Engineer: The target is an antibiotic biosynthesis monooxygenase from Sphingomonadales: MIRSARWIELVACPGRERDVAAFLIDALPVAQRDEGVRCWFGIRLDHSTFAIFYAFDSGEVGEAQFSAAFAEVLKDRSGSLLSQEPKIRSADVLAAKLREGD

The starting nanobody, numbered sequentially along its chain, is: QVQLVETGGGSVQAGDSLTLSCAASERLSSFDLLGWYRQVPGKEREPVAALLTRSGKTNYADSVEGRFTISRDNAKNTMYLRMSSLKPEDTAVYYCAAYRLGSTGRLYLYWGQGTQVTVSS

In silico complex, binder last:
């Protein structure tokens, strides 16, 4: 059952917005192979602000390990793409609906 | 062109140890993330272990934590997966992977060809 989520806020440097968008698009195949991840979204909130939202089952220590690893890669490389370090928030999932088998 | 080549697979018995190697055609420090995946026939590849090249931090799938160790030798451009206390459930084709975040924000993903590990009870 989905019980945990991460929200990662990414603020692009001026002029790097398309590059951040491309990163999120390119990261999808990696997230798809991350079996601990029950859902994963690369999100654009406005012109310069992006997010990653993903959710996983509680009690899986390795859940979302590659999704978390890519946030760390962005943190290490943020000076060229992001105007600030990624902001990471953890959340408890109180309710979820996913279409299984569709 | 980046090449990754796995070696060290084979057949062993439950409880044995085995170390897989992955030689890269480039310096390992040129990548941002190193990893091992495995695939059982009829299933998707699943992540096993990851290593962040700059920090050295590691992550493991729950099913292998405490038994498997990812490591690297930068001088040999080789990463490793040491597998101990092997179980029949660890039988799979093991793939190494490397990821690079380009200057334009593009994520480059490279795979090895795979090496078979078979664990008999």
């Amino acid at each position: 059952m989905i019980r945990s989520a991460r929200w990662i806020e990414l603020v692009a440097c001026p002029g790097r917005e398309r590059d951040v968008a491309a990163f999120l698009i390119d990261a999808l195949p990696v997230a798809q192979r991350d079996e601990g991840v029950r859902c994963w979204f690369g999100i654009r909130l406005d012109h310069s602000t992006f997010a990653i939202f993903y959710a996983f089952d509680s009690g899986e220590v390795g859940e979302a390990q590659f999704s978390a690893a890519f946030a760390e890669v962005l943190k290490d490389r943020s000076g060229s793409l992001l105007s600030q370090e990624p902001k990471i928030r953890s959340a408890d999932v109180l309710a979820a609906k996913l279409r299984e088998g569709d | 062109q980046v090449q990754l080549v796995e070696t060290g697979g084979g057949s062993v018995q439950a409880g044995d140890s085995l170390t897989l190697s992955c030689a890269a055609s480039e310096r390992l420090s040129s990548f941002d993330l190193l990893g091992w995946y495995r695939q059982v026939p009829g299933k998707e590849r699943e992540p096993v272990a990851a290593l962040l090249t700059r920090s050295g931090k590691t992550n493991y799938a729950d099913s292998v934590e405490g038994r498997f160790t990812i490591s690297r030798d930068n001088a040999k451009n080789t990463m490793y997966l040491r597998m101990s206390s092997l179980k029949p459930e660890d039988t799979a084709v093991y793939y190494c992977a490397a990821y690079r975040l380009g200057s334009t924000g593009r994520l480059y993903l490279y795979w090895g060809q795979g090496t078979q590990v078979t664990v008999s009870s």

All structures and binding effects here are computed, and no binder has been made or tested.

The first design combines N59I in CDR2 with T104S in CDR3. N59 only grazes target Q65, and T104 grazes target R16 and D19. What happens?

Analyst: The pair gives a large predicted gain and becomes the parent sequence. I59 packs against target Q65, F66 and A69, although binder Y37 loses F66. S104 remains peripheral. Added hydrophobic packing at 59 is the likelier cause, but neither edit is isolated.

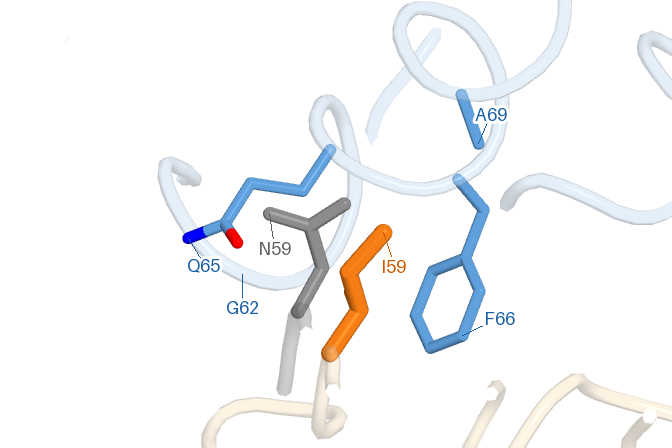
N59I near target Q65, F66 and A69, with the old side chain gray, the new one orange and target residues blue. The close-ups each come from a single predicted structure, whose polar contacts are dashed; some don't hold up in repeat predictions, and the text doesn't count them.

Engineer: What about I59H with R106H? I59 has that packing, and R106 in CDR3 forms a salt bridge with target D26.

Analyst: This design underperforms in silico. H59 keeps A69 and hydrogen-bonds to target E72, but gives up Q65 and F66. H106 offers D26 only a hydrogen bond. Either the reduced packing or the missing charge could be responsible.

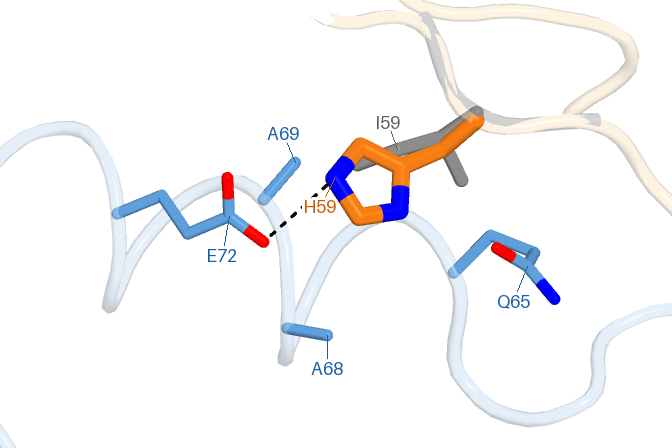
I59H overlaid near target Q65, A69 and E72.

Engineer: Y99 in CDR3 rests against target V30 and F70. How does Y99R fare?

Analyst: It is predicted to weaken binding greatly, and no reliable pose emerges. A charged side chain probably suits that nonpolar patch much less than an aromatic ring does.

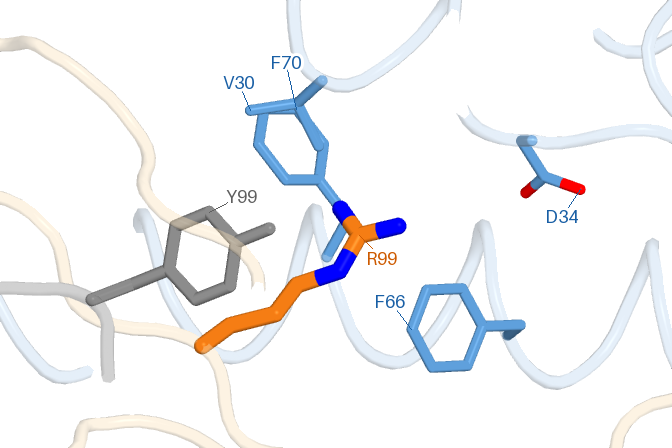
Y99R near target V30 and F70.

Engineer: And G105S? This CDR3 glycine lightly brushes target R16, D19, A22, F23, D26 and L81.

Analyst: The predicted loss is large, with the binding mode left uncertain. With so many neighbors, there may be no room for a side chain, or the loop may need glycine's backbone freedom.

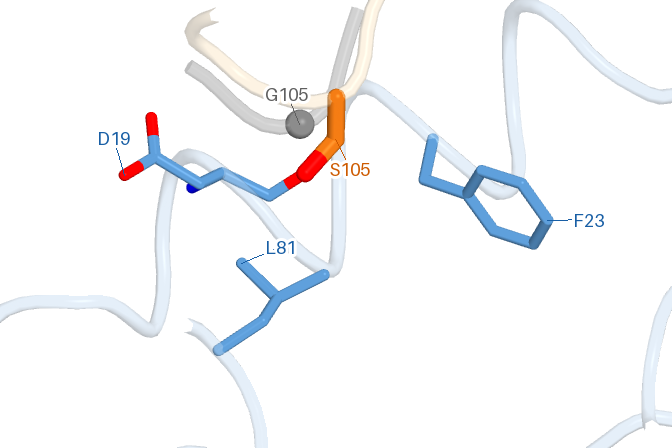
G105S near target D19, F23 and L81.

Engineer: D32 in CDR1 touches target V73 and forms a salt bridge with target R77. What does D32N do?

Analyst: It underperforms badly in silico. N32 keeps V73 but loses the salt bridge, and a new backbone hydrogen bond from binder G102 to R77 doesn't compensate. Since the two side chains are similar in size, the charge seems to matter.

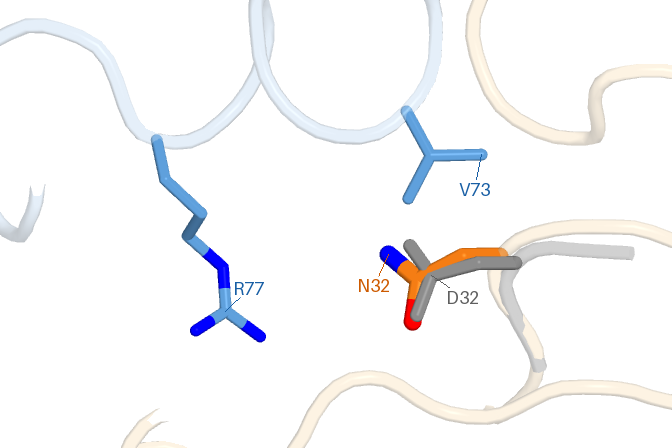
D32N near target V73 and R77.

Engineer: Take A50K with R54Q, both in CDR2. A50 contacts target F66, while R54 lies against target D76, close to the like-charged R77.

Analyst: Together they bring a large predicted loss and no dependable pose. Lysine may put a charge against the F66 ring, and glutamine removes one beside D76. I can't separate the two effects.

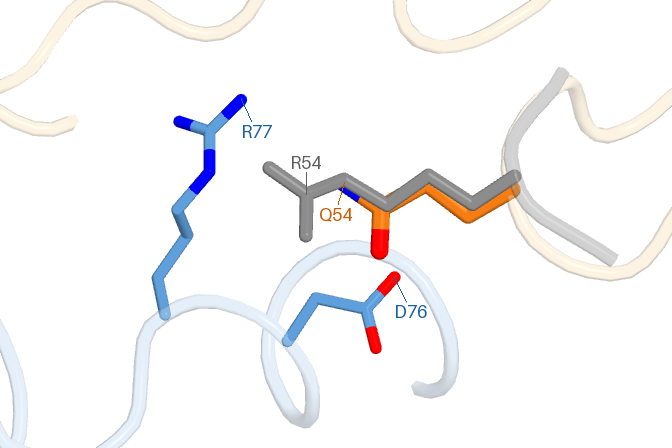
R54Q overlaid near target D76 and R77.

Engineer: Does R106K change anything, given the arginine's salt bridge to target D26?

Analyst: It is predicted to weaken binding. Lysine keeps the bridge, while binder Y37 loses target R33 and binder D62 loses a hydrogen bond to the target's G62 backbone. Arginine's broader charged group may hold the loop better, but the local contacts don't explain the difference.

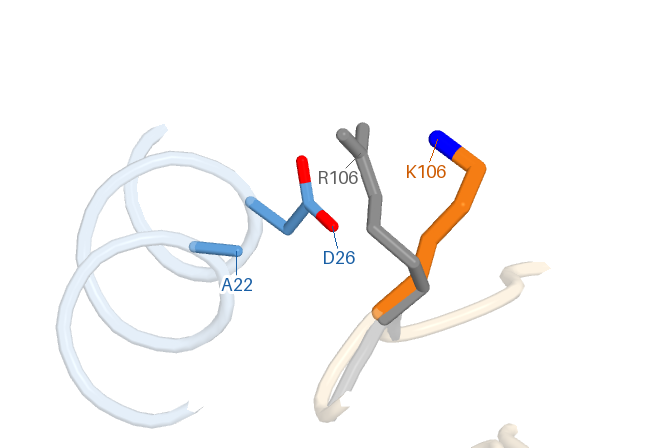
R106K near target A22 and D26.

Engineer: What about S55K in CDR2 with S104L? S55 has no consistent target contact, and S104 just skims target R16 and D19.

Analyst: The design falls far below the parent sequence in silico and has no clear pose. Added bulk could disturb either loop, though such sparse contacts leave the cause open.

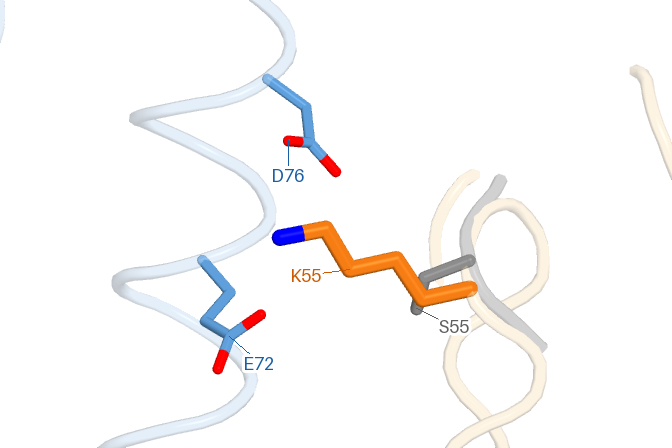
S55K near target E72 and D76.

Engineer: Next is S103D with L107R, both in CDR3. S103 makes a backbone hydrogen bond to target R16. L107 makes one to target D26 and packs against D26 and F70.

Analyst: That is a large predicted loss, without a trustworthy pose. Arginine may sit poorly beside the nonpolar F70, but the aspartate could also unsettle the loop.

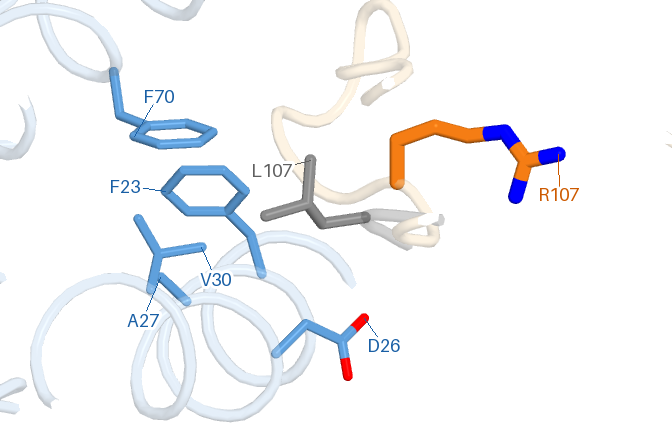
L107R overlaid near target F23, D26 and F70.

Engineer: How about D32E with L101E? D32 pairs with target R77. L101 in CDR3 nestles against target F23, V73 and R77, with a backbone hydrogen bond to R77.

Analyst: They are predicted to weaken binding sharply, and the pose is unresolved. Burying glutamate in leucine's hydrophobic site is probably costly, although the longer acid at 32 might also misfit.

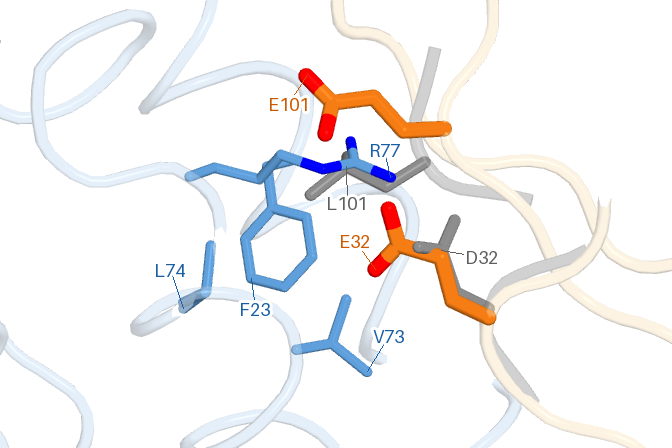
L101E and D32E overlaid near target F23, V73 and R77.

Engineer: And G105K with L107N? G105 lies near target D19, F23 and L81, and L107 against target D26 and F70.

Analyst: The design underperforms by a wide margin in silico, with no settled pose. Even serine is poorly tolerated at 105, so lysine could explain this alone. Asparagine's share is unknown.

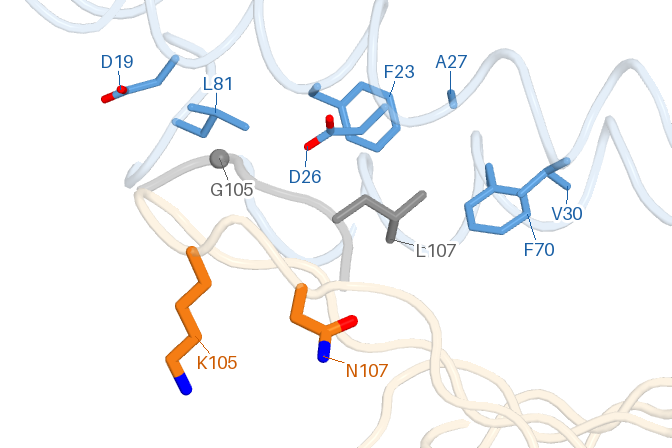
L107N and G105K overlaid near target F23, D26 and F70.

Engineer: What does A50Y do, where the alanine touches target F66?

Analyst: It outperforms the parent sequence in silico and replaces it. Y50 keeps F66 and also reaches target A69. The ring probably fills space over this hydrophobic surface that alanine leaves empty.

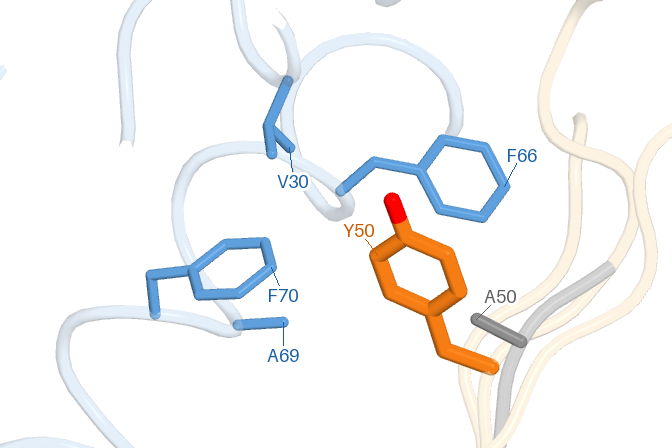
A50Y near target F66, A69 and F70.

Engineer: Consider D32I. The aspartate still contacts target V73 and pairs with R77.

Analyst: A large predicted loss follows, and no pose is convincing. Isoleucine might suit V73, but like asparagine it cannot form the salt bridge, which again points to the charge.

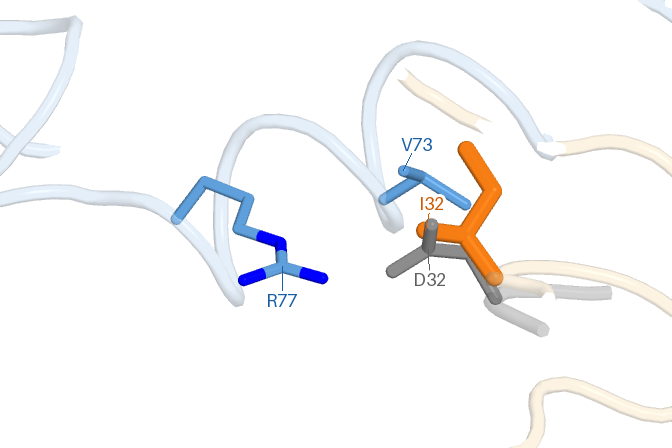
D32I near target V73 and R77.

Engineer: What about I59H alone? The isoleucine covers target Q65, F66 and A69.

Analyst: It is predicted to weaken binding greatly, leaving the pose in doubt. The more polar histidine probably fits this patch poorly, which supports the value of isoleucine here.

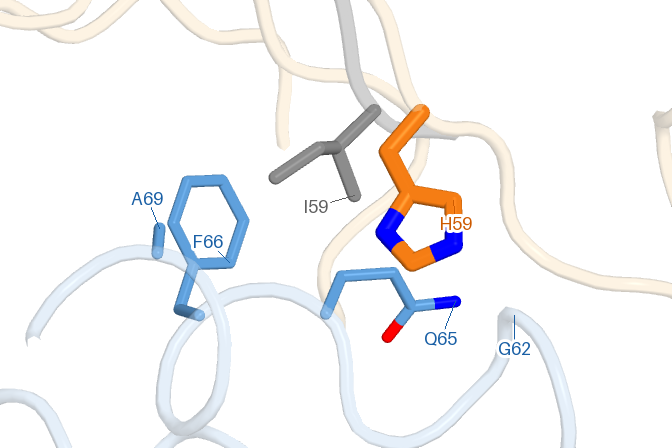
I59H near target Q65, F66 and A69.

Engineer: And R54K? The arginine touches target D76 and sits near the positive R77.

Analyst: This gives a predicted gain and is carried forward. K54 keeps D76 without the close approach to R77, so it may ease repulsion while retaining a charge beside the acid.

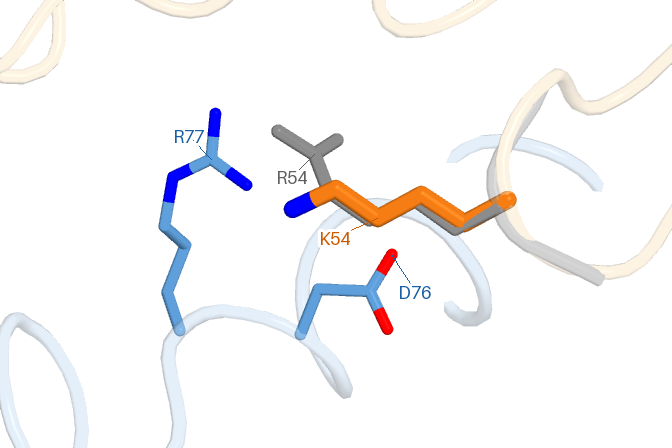
R54K near target D76 and R77.

Engineer: Now L33W in CDR1 with L109E in CDR3. L33 packs against target F70, and L109 hardly reaches target R33. What is the result?

Analyst: The pair is predicted to strengthen binding and becomes the parent sequence. W33 spans target F70 and V73, and E109 forms a salt bridge with R33. Binder L52 gains A69 and binder W111 gains R33, while binder Y50 and Y99 lose F70 and I59 loses A69. The larger ring and the new charge pair could each contribute.

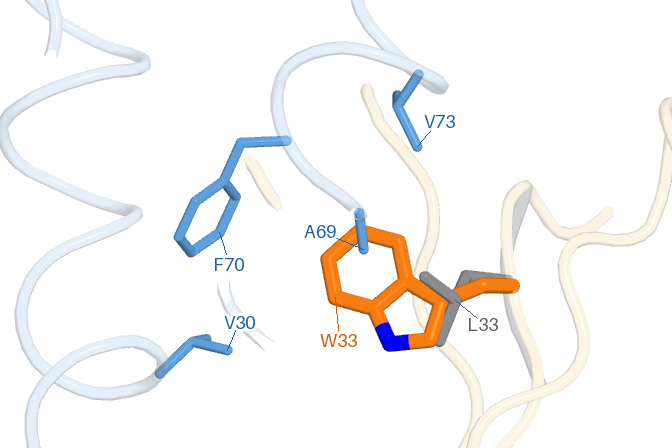
L33W near target F70 and V73.

Engineer: What happens with the reversions Y50A and K54R? Y50 covers target F66 and A69, and K54 touches target D76.

Analyst: The design underperforms in silico. A50 keeps only F66, and binder L52 also loses A69, so thinner packing is a plausible cause. R54 still touches D76 and shows no close approach to R77 here, which makes repulsion a less certain explanation for its disadvantage.

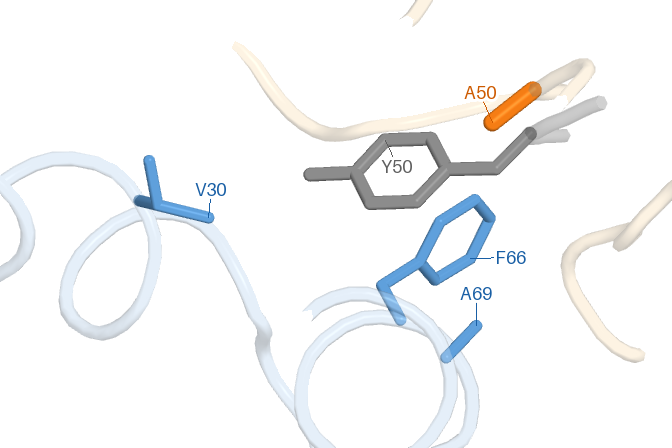
Y50A near target F66 and A69.

Engineer: How does G105D with L107R fare? G105 now shares a backbone hydrogen bond with target F23. L107 packs against F23 and bonds to target D26 through its backbone.

Analyst: The predicted loss is large, and the binder has no reliable placement. Aspartate may crowd the close backbone approach, while arginine puts a charge against an aromatic ring.

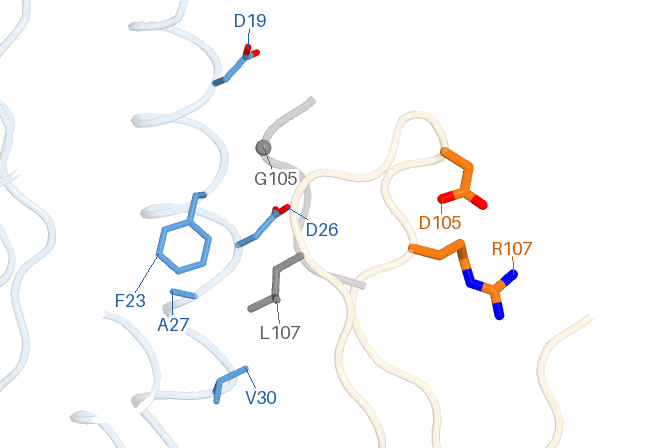
L107R and G105D overlaid near target D19, F23 and D26.

Engineer: And G105N with L107N, replacing the same residues beside target F23 and D26?

Analyst: This also underperforms heavily in silico, with an uncertain pose. Both replacements are neutral, so added charge isn't needed for the loss. Giving up glycine may suffice, and L107 is never changed alone.

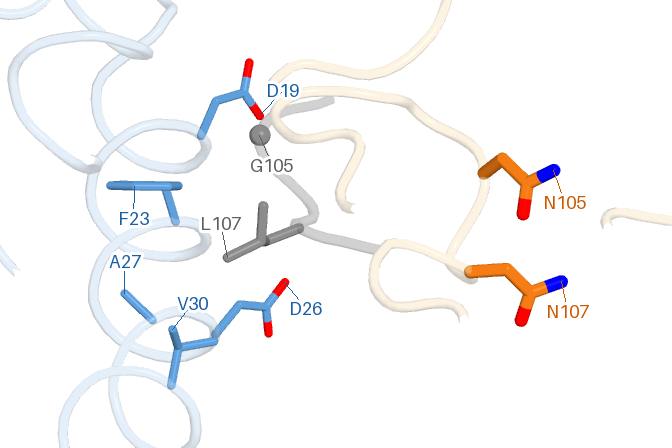
L107N and G105N overlaid near target D19, F23 and D26.

Engineer: Which design is best overall?

Analyst: The one carrying L33W, A50Y, R54K, N59I, T104S and L109E. It far outperforms the starting nanobody in silico and has a confidently predicted interface. Its sequence is: QVQLVETGGGSVQAGDSLTLSCAASERLSSFDWLGWYRQVPGKEREPVAYLLTKSGKTIYADSVEGRFTISRDNAKNTMYLRMSSLKPEDTAVYYCAAYRLGSSGRLYEYWGQGTQVTVSS

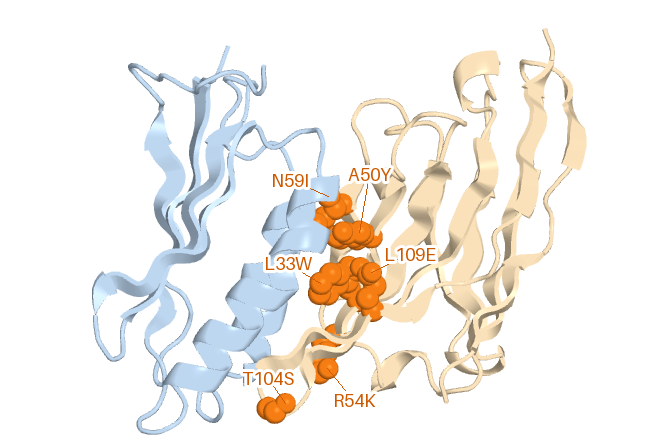
The final complex, with the target pale blue, the binder pale orange and side chains that differ from the start as orange spheres.

Engineer: What does this target want from a binder?

Analyst: The predictions favor aromatic and aliphatic side chains over its nonpolar helical surface: binder Y50 and I59 on target F66, W33 on F70 and V73, and Y99 on V30. Binder L101 and L107 cover target F23, though the evidence for them and for W33 comes from paired edits.

Around that core, they favor matched charges: binder D32 with target R77, R106 with D26, K54 near D76 and, less certainly, E109 with R33. The exact side chain matters, since arginine does better at 106 and lysine at 54. Binder position 105 appears to need glycine, whose backbone meets target F23.

The predictions argue against adding a side chain at 105, removing the negative charge at 32, or placing polar or charged groups at the hydrophobic contacts.